The starting design was a helical minibinder of 94 residues, modelled against a 2Fe-2S iron-sulfur cluster-binding protein from Stella.

Target: MTATVRVRRSGQWVSFACADTESLVDAAAAERIYLPASCRSGTCGTCLVRLVEGGVHISAEAWALSAADRDDGFILACQSRPATPELAIDYDD

Starting design: GSLEEDKREMLELVIRIIKRLLKRYRDEISESFRRDVEEFMEIIRNAPPKEYRRMGREYYEERRELVRNSPEMRILLSAIGSLEDNMEEIERRQ

Computed backbone of the complex, before any changes:
Amino acid sequence: MTATVRVRRSGQWVSFACADTESLVDAAAAERIYLPASCRSGTCGTCLVRLVEGGVHISAEAWALSAADRDDGFILACQSRPATPELAIDYDD
Amino acid sequence: GSLEEDKREMLELVIRIIKRLLKRYRDEISESFRRDVEEFMEIIRNAPPKEYRRMGREYYEERRELVRNSPEMRILLSAIGSLEDNMEEIERRQ
């Protein structure tokens, strides 16, 4: 399954395609949309972003993501793969 | 966009993450560390984009031992240090 991902940053929405086998960060980079990510292991919190539409699968190694962050709708973009055909993430929220 | 525009945009994204973490962890981080981070964010916003990679690396390296016993401050510091890797990625793909 290939999802359409919309991302808001600096007041602008852009979109990219992301297969359900790749992370949001890797798929975005393939289309020259650079999302913050450093270690890509889920340990640093650099790719923390609010998921505002749709769903993701987050790897078990995403320990930098607290229960409170999950309750508030945050994900780690580097450790997330699409679970729905459309999703939106928001760096401005 | 241009290389410099991509770097400025990445810096603003990282700064938003840092501000979110400062707010989230306000009870777990020291006041002196919070002020130091806020000062850094102002300094780097006024620096040329070609310096962002070095400035992130140096900030992280200078402080990583000081924060080793605070998970929250380590997470915050790693977000700043990520400027090195994130700017390198933009440079590699341009």
């Amino acid at each position: 399954m290939t999802a359409t991902v919309r991302v808001r940053r600096s007041g602008q929405w852009v979109s990219f395609a992301c297969a359900d086998t790749e992370s949001l960060v890797d798929a975005a980079a393939a289309e020259r949309i650079y999302l913050p990510a450093s270690c890509r292991s889920g340990t640093c919190g650099t790719c923390l972003v609010r998921l505002v539409e749709g769903g993701v699968h987050i790897s078990a190694e995403a320990w930098a993501l607290s229960a409170a962050d999950r309750d508030d709708g945050f994900i780690l973009a580097c450790q997330s793969r699409p679970a729905t055909p459309e999703l939106a993430i928001d760096y401005d929220d | 966009g241009s290389l410099e525009e991509d770097k400025r945009e990445m810096l603003e994204l990282v700064i938003r993450i840092i501000k979110r973490l400062l707010k989230r962890y306000r009870d777990e981080i020291s006041e002196s560390f919070r002020r130091d981070v806020e000062e850094f964010m102002e300094i780097i916003r006024n620096a040329p984009p070609k310096e962002y990679r070095r400035m992130g690396r140096e900030y992280y390296e200078e402080r990583r031992e000081l924060v080793r016993n605070s998970p929250e401050m380590r997470i915050l510091l790693s977000a700043i240090g990520s400027l090195e890797d994130n700017m390198e990625e933009i440079e590699r793909r341009q």

Helices 1 and 4 of the binder lay against a surface formed mostly by target loops. On helix 1, M10, L13, V14 and I17 gathered around target P36, while E9, R16 and R24 formed salt bridges. Helix 4 reached target A29, Y34, S38 and T46. All structures and effects described here were computed, and none was measured experimentally. Mutations always refer to the binder, and each design was compared with the working design, the best obtained up to that point.

The first design, E9Y/R16S, replaced the salt-bridge partners of target R9 and D92. The substitutions reduced predicted affinity. No reliable pose emerged, so the loss of the charge pairs is only a possible cause.

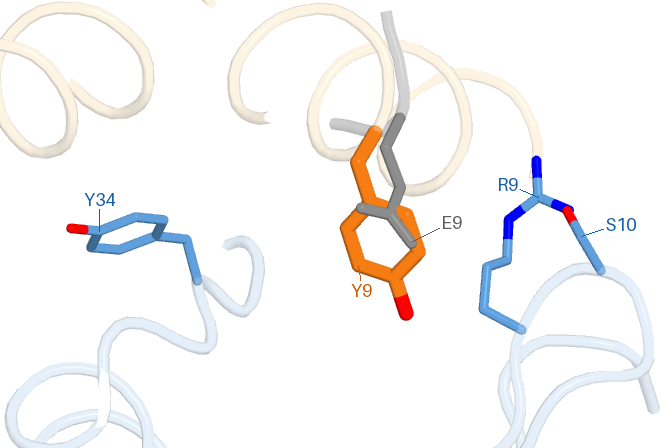
E9Y beside target R9, S10 and Y34, with the old side chain gray, the new one orange and target residues blue. The close-ups each come from a single predicted structure, whose polar contacts are dashed; only those that persist from model to model count as bonds in the text.

I17L/A79L/R93L altered residues that touched target P36, grazed target T46, and bound target A29, R32 and Y34, respectively. With these mutations, the modelled complex was weaker. Its pose was too uncertain to suggest why.

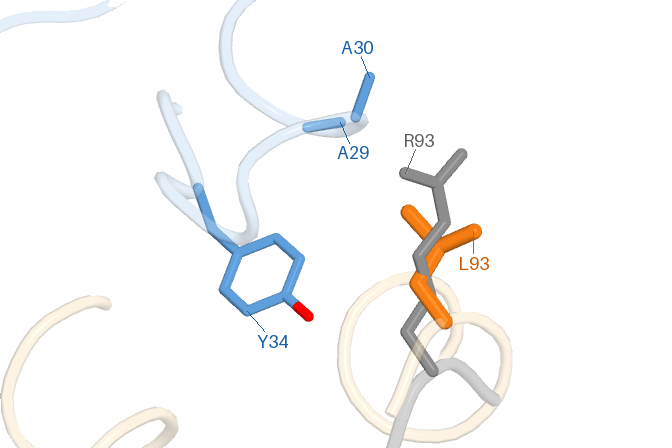
R93L with target A29, A30 and Y34.

In L13M/R16P/R93L, the two arginines were changed along with L13, which rested on target R9, P36 and Y91. The mutations seemed to leave predicted affinity intact. M13 added target L35, P16 lost the salt bridge, and L93 kept only target Y34. New contacts from binder Y60 and E84 to target R40 may have compensated. The starting design was retained.

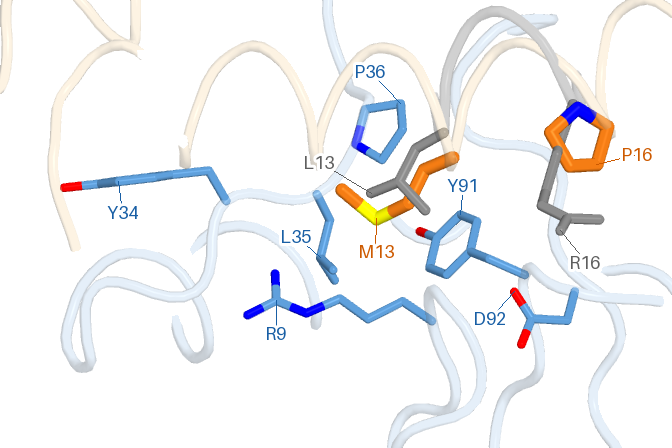
L13M and R16P with target R9, P36, Y91 and D92.

L13F/I90F made L13 aromatic, together with I90, which lay on target Y34. The substitutions lowered computed affinity. Both rings kept the old contacts and F13 added target L35, but binder E9 lost its salt bridge and R16 its packing on target D92. The extra bulk may have disturbed these neighbors.

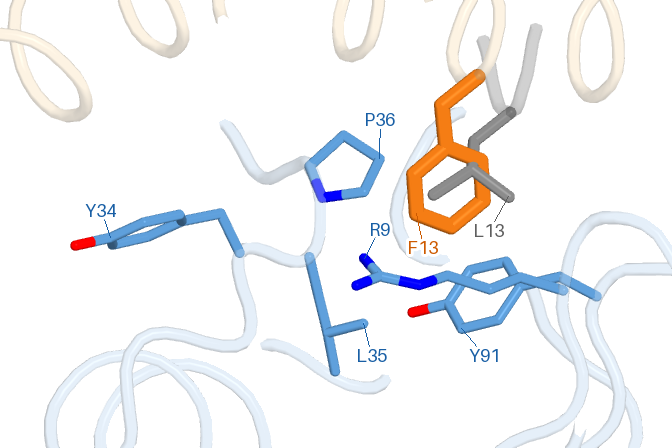
L13F with target R9, L35, P36 and Y91.

A79N/D85S/R93V changed A79, at the edge of target T46, D85, which hydrogen-bonded to target S38, and R93. When these were introduced, the predicted complex was far weaker. The binder could not be placed reliably, leaving the cause unresolved.

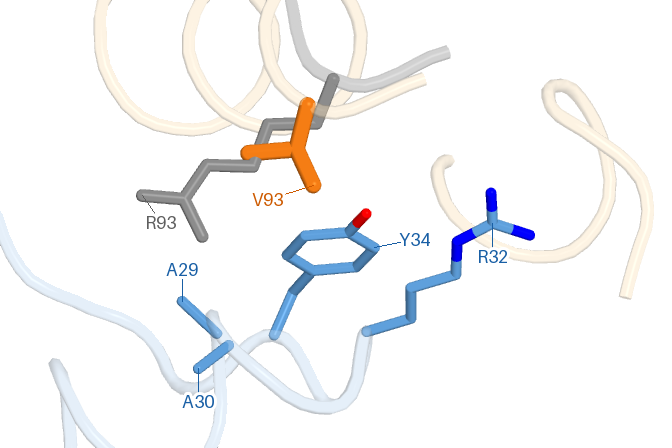
R93V with target A29, A30, R32 and Y34.

I75Y/S78V/R93Y replaced R93 and two residues that only brushed target C44. The mutations seemed to diminish predicted affinity. V78 packed against target C44, but Y75 found no stable partner, and Y93 lost the hydrogen bond to the target A29 backbone, which may have contributed.

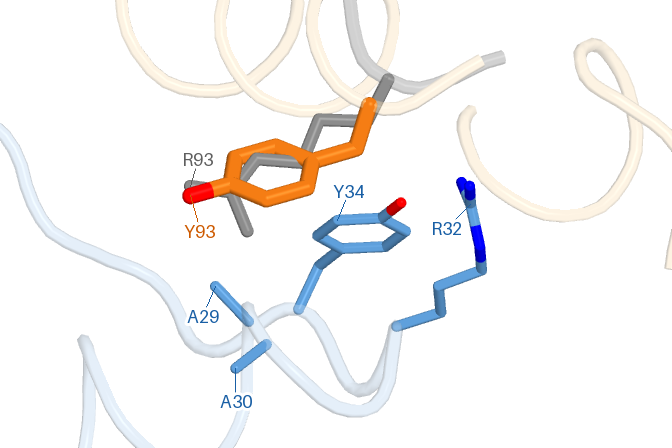
R93Y with target A29, A30, R32 and Y34.

D6L/A79R changed residues on the fringes of target Y34 and T46. The substitutions reduced modelled affinity. L6 reached target Y34, and R79 bonded to the target G45 backbone. However, binder R20 and R93 lost backbone hydrogen bonds to target L48 and A29, possibly outweighing those gains.

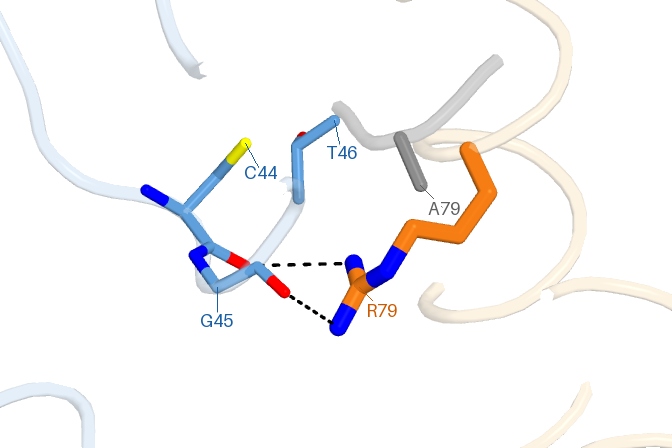
A79R with target C44, G45 and T46.

E9W/L13W/S78E replaced the partner of target R9, the leucine on target R9, P36 and Y91, and the serine near target C44 and T46. With these mutations, the predicted complex was far tighter, and this became the working design. The pose shifted. W9 covered target R9, Y34, P36 and Y91, while W13 lay on target P36 and Y91 and hydrogen-bonded to the target T46 backbone. E78 met target C39, binder I17 reached target L48, and binder D6 took over the salt bridge to target R9. Broad rings probably suited this proline- and tyrosine-lined surface, although no mutation was tested alone.

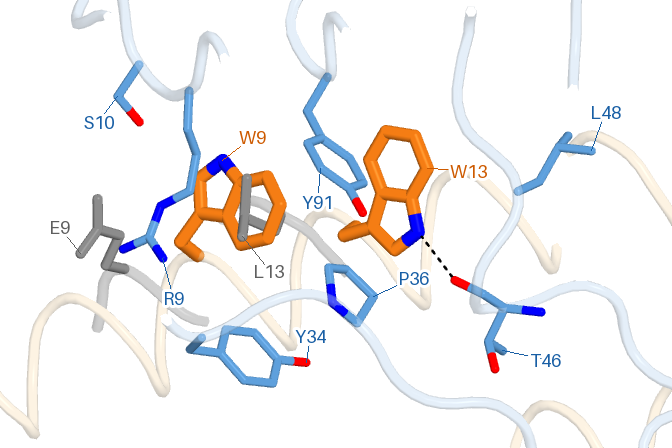
L13W and E9W with target R9, Y34, P36, T46 and Y91.

I17K/E78S changed the residues now packed against target T46 and L48, and against target C39, respectively. The pair seemed to diminish predicted affinity sharply. K17 traded its packing for a bond to the target L48 backbone, and S78 left target C39. A charge may be poorly suited to position 17, though the reversion at 78 could also be responsible.

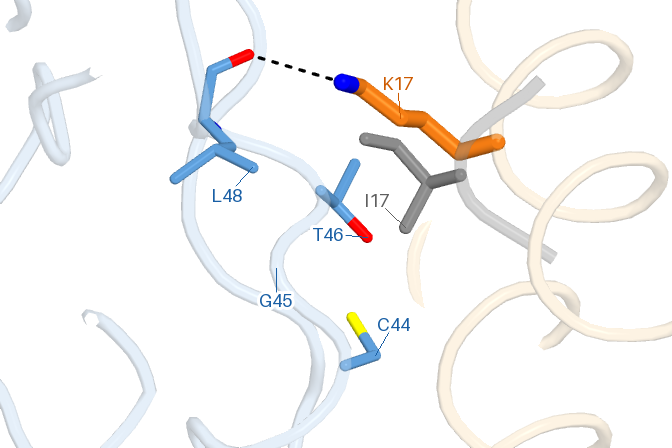
I17K with target G45, T46 and L48.

I17Y/E89N/I90L altered I17 and two residues resting on target Y34. The substitutions greatly reduced computed affinity. Y17 kept its partners and added target G45, but N89, L90 and binder W9 and M10 all lost their packing on target Y34. Uncovering that ring was a likely cause.

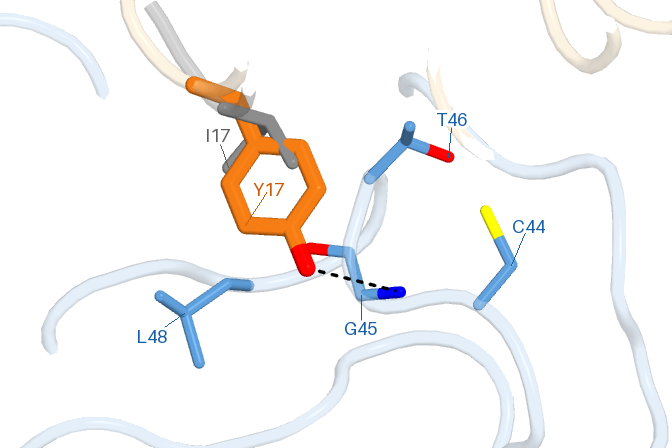
I17Y with target G45, T46 and L48.

W13R/D85F/R93F replaced the tryptophan on target P36 and Y91, the aspartate now bonded to the target R40 backbone, and the arginine along target A29 and R32 to Y34. When these were introduced, the modelled complex was much weaker. No dependable pose remained from which to apportion the loss.

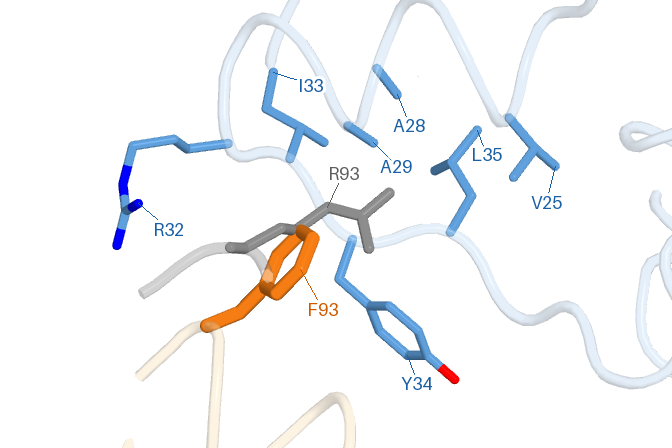
R93F with target A29, R32, I33 and Y34.

W9Y/W13L/E89V exchanged both tryptophans around target P36 and the glutamate on target Y34. The mutations seemed to diminish predicted affinity severely. The pose moved, and Y9 merely grazed target Q12. V89 stayed on target Y34 and L13 on target P36 and Y91, but leucine could not make the hydrogen bond to the target T46 backbone. Losing that bond and the packing at position 9 probably both mattered.

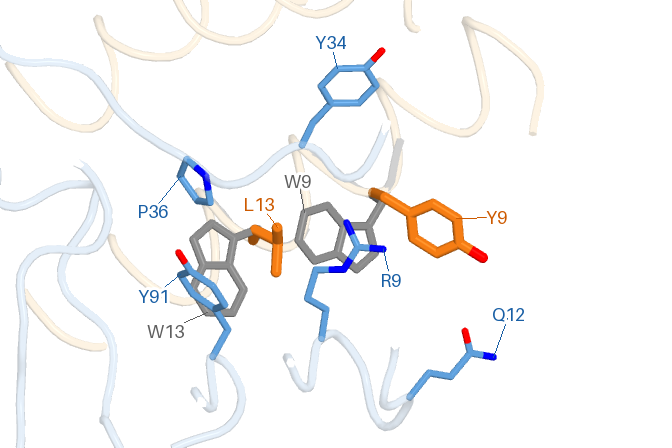
W13L and W9Y with target R9, Q12, Y34, P36 and Y91, the old binder superposed on the new pose.

L21E/Q94I changed peripheral residues near target C44 and R32. The substitutions lowered predicted affinity. Neither new side chain gained a contact, while binder W9 and M10 came off target Y34, suggesting an indirect effect.

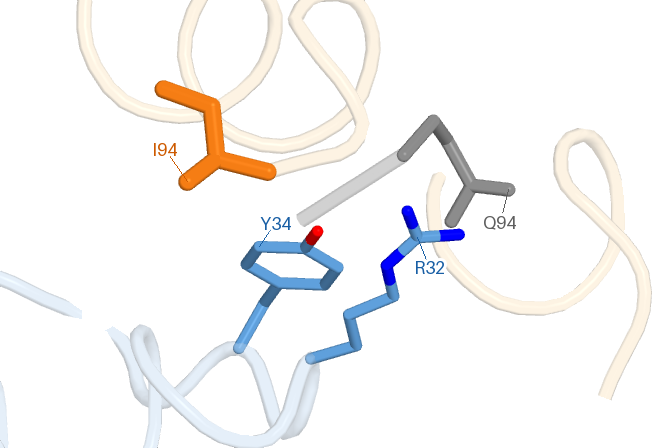
Q94I with target R32 and Y34, the old binder superposed on the new pose.

A79I/D85S replaced the alanine now on target C44 and the aspartate bonded to target R40. With this pair, the computed complex was weaker. I79 moved to target T46, S85 lost the bond, and binder E78 and S82 left target C39. The larger residue at 79 may have lifted helix 4 from the cysteine loop in this setting.

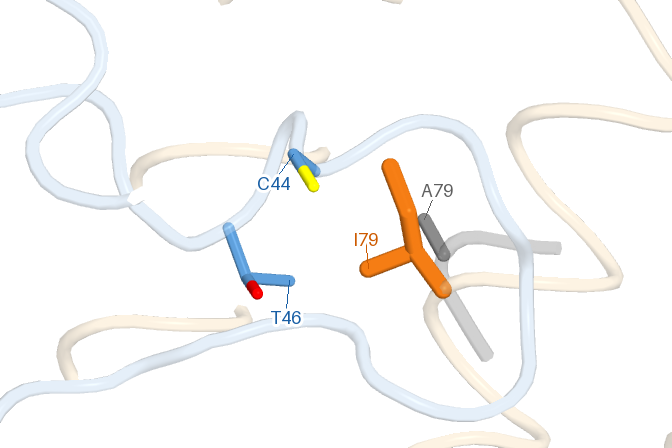
A79I with target C44 and T46.

W9F/D85S combined the same serine with a change to the ring covering target R9, Y34, P36 and Y91. The mutations seemed to enhance predicted affinity and were carried into the working design. F9 kept all those partners, whereas S85 made little contact. Binder W13 gained a bond to the target L48 backbone, and binder R20 a salt bridge to target D72. The smaller ring may have let helix 1 settle more closely.

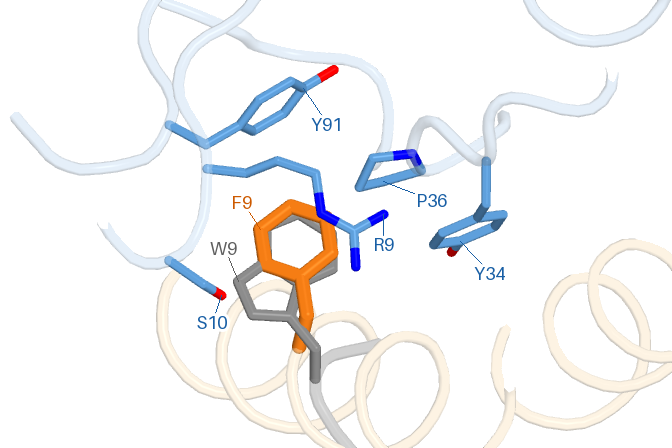
W9F with target R9, Y34, P36 and Y91.

W13Q/R24Q replaced the tryptophan bonded to the backbone of target T46 and L48, and the arginine bound to target S66 and D69. The substitutions were about neutral with respect to predicted affinity and were not kept. Q24 lost its contacts, but Q13 preserved both backbone bonds and the packing on target P36 and Y91. Hydrogen bonding at position 13 may therefore matter more than ring size.

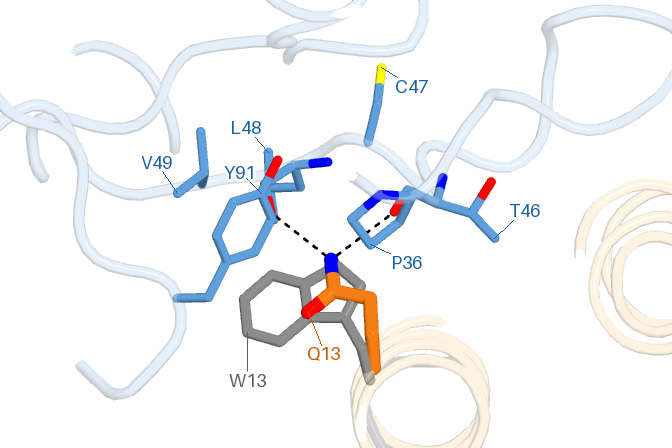
W13Q with target P36, T46, L48 and Y91.

R16K/R93L changed arginines that bonded to the backbone of target Y91 and D93, and lay on target R32 and Y34, respectively. When the pair was introduced, the modelled complex was tighter, and it became the working design. K16 scarcely reached the target, while L93 packed on target A29 and Y34. Leucine plausibly suited this nonpolar patch, though it had brought no gain with other mutations in the starting background.

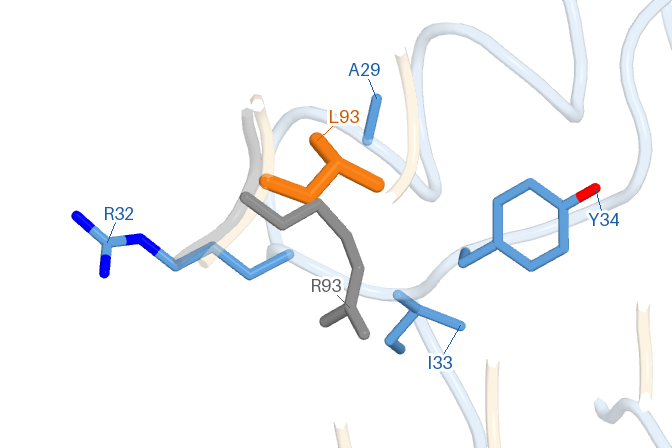
R93L with target A29, R32, I33 and Y34.

L21R/A79I altered residues that grazed and packed against target C44, respectively. The mutations seemed to leave predicted affinity intact, and the working design stood. R21 bonded to the target A64 backbone and paired with target D69, and I79 stayed on target C44. Binder I17 lost target T46, perhaps cancelling the gain.

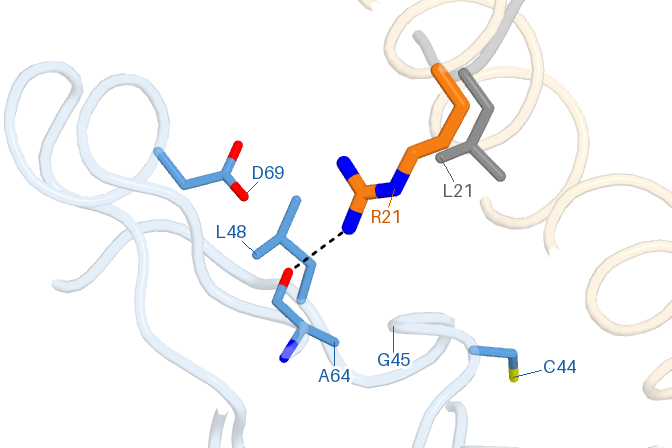
L21R with target C44, A64 and D69.

R24Q/I75F replaced the partner of target S66 and D69 and an isoleucine on target C44. The substitutions reduced computed affinity and were not adopted. Q24 lost its polar bonds, and both F75 and binder A79 left target C44. Because R24Q had been tolerated alongside W13Q, disruption at the cysteine loop was the likelier cause.

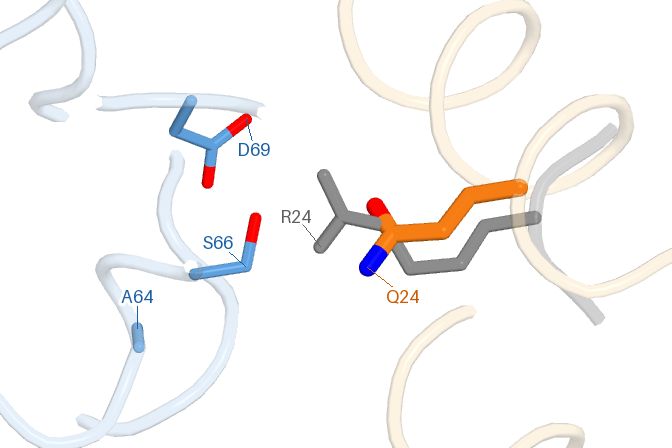
R24Q with target A64, S66 and D69.

The best design overall carried E9F/L13W/R16K/S78E/D85S/R93L. Its interface was modelled with confidence, and it was predicted to bind far more tightly than the starting design.

Final design: GSLEEDKRFMLEWVIKIIKRLLKRYRDEISESFRRDVEEFMEIIRNAPPKEYRRMGREYYEERRELVRNSPEMRILLEAIGSLESNMEEIERLQ

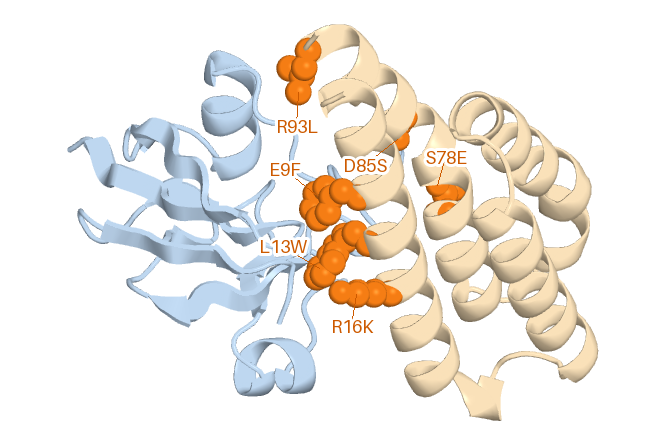
The final complex, with the target pale blue, the binder pale orange and side chains that differ from the start as orange spheres.

The predictions favored a binder whose helix 1 covered target Y34, P36 and Y91. This called for phenylalanine or tryptophan at position 9, and for a side chain at 13 that both packed and hydrogen-bonded to the target T46 and L48 backbone, as tryptophan and glutamine did. Isoleucine at 17 rested on target T46 and L48. Around this core, binder D6 paired with target R9, and binder R20 and R24 faced the acidic patch of target D69 and D72, although R24 was not always needed.

On helix 4, the predictions favored keeping I75 and A79 on target C44, E78 and S82 on target C39, and N86, E89, I90 and L93 around target Y34. Designs with tyrosine at 9, any tested replacement at 17, or an aromatic residue at 75 or 93 were all predicted to bind more weakly, though each carried other mutations too. New contacts were generally not favored when they came at the cost of packing on target Y34 or the cysteine loop.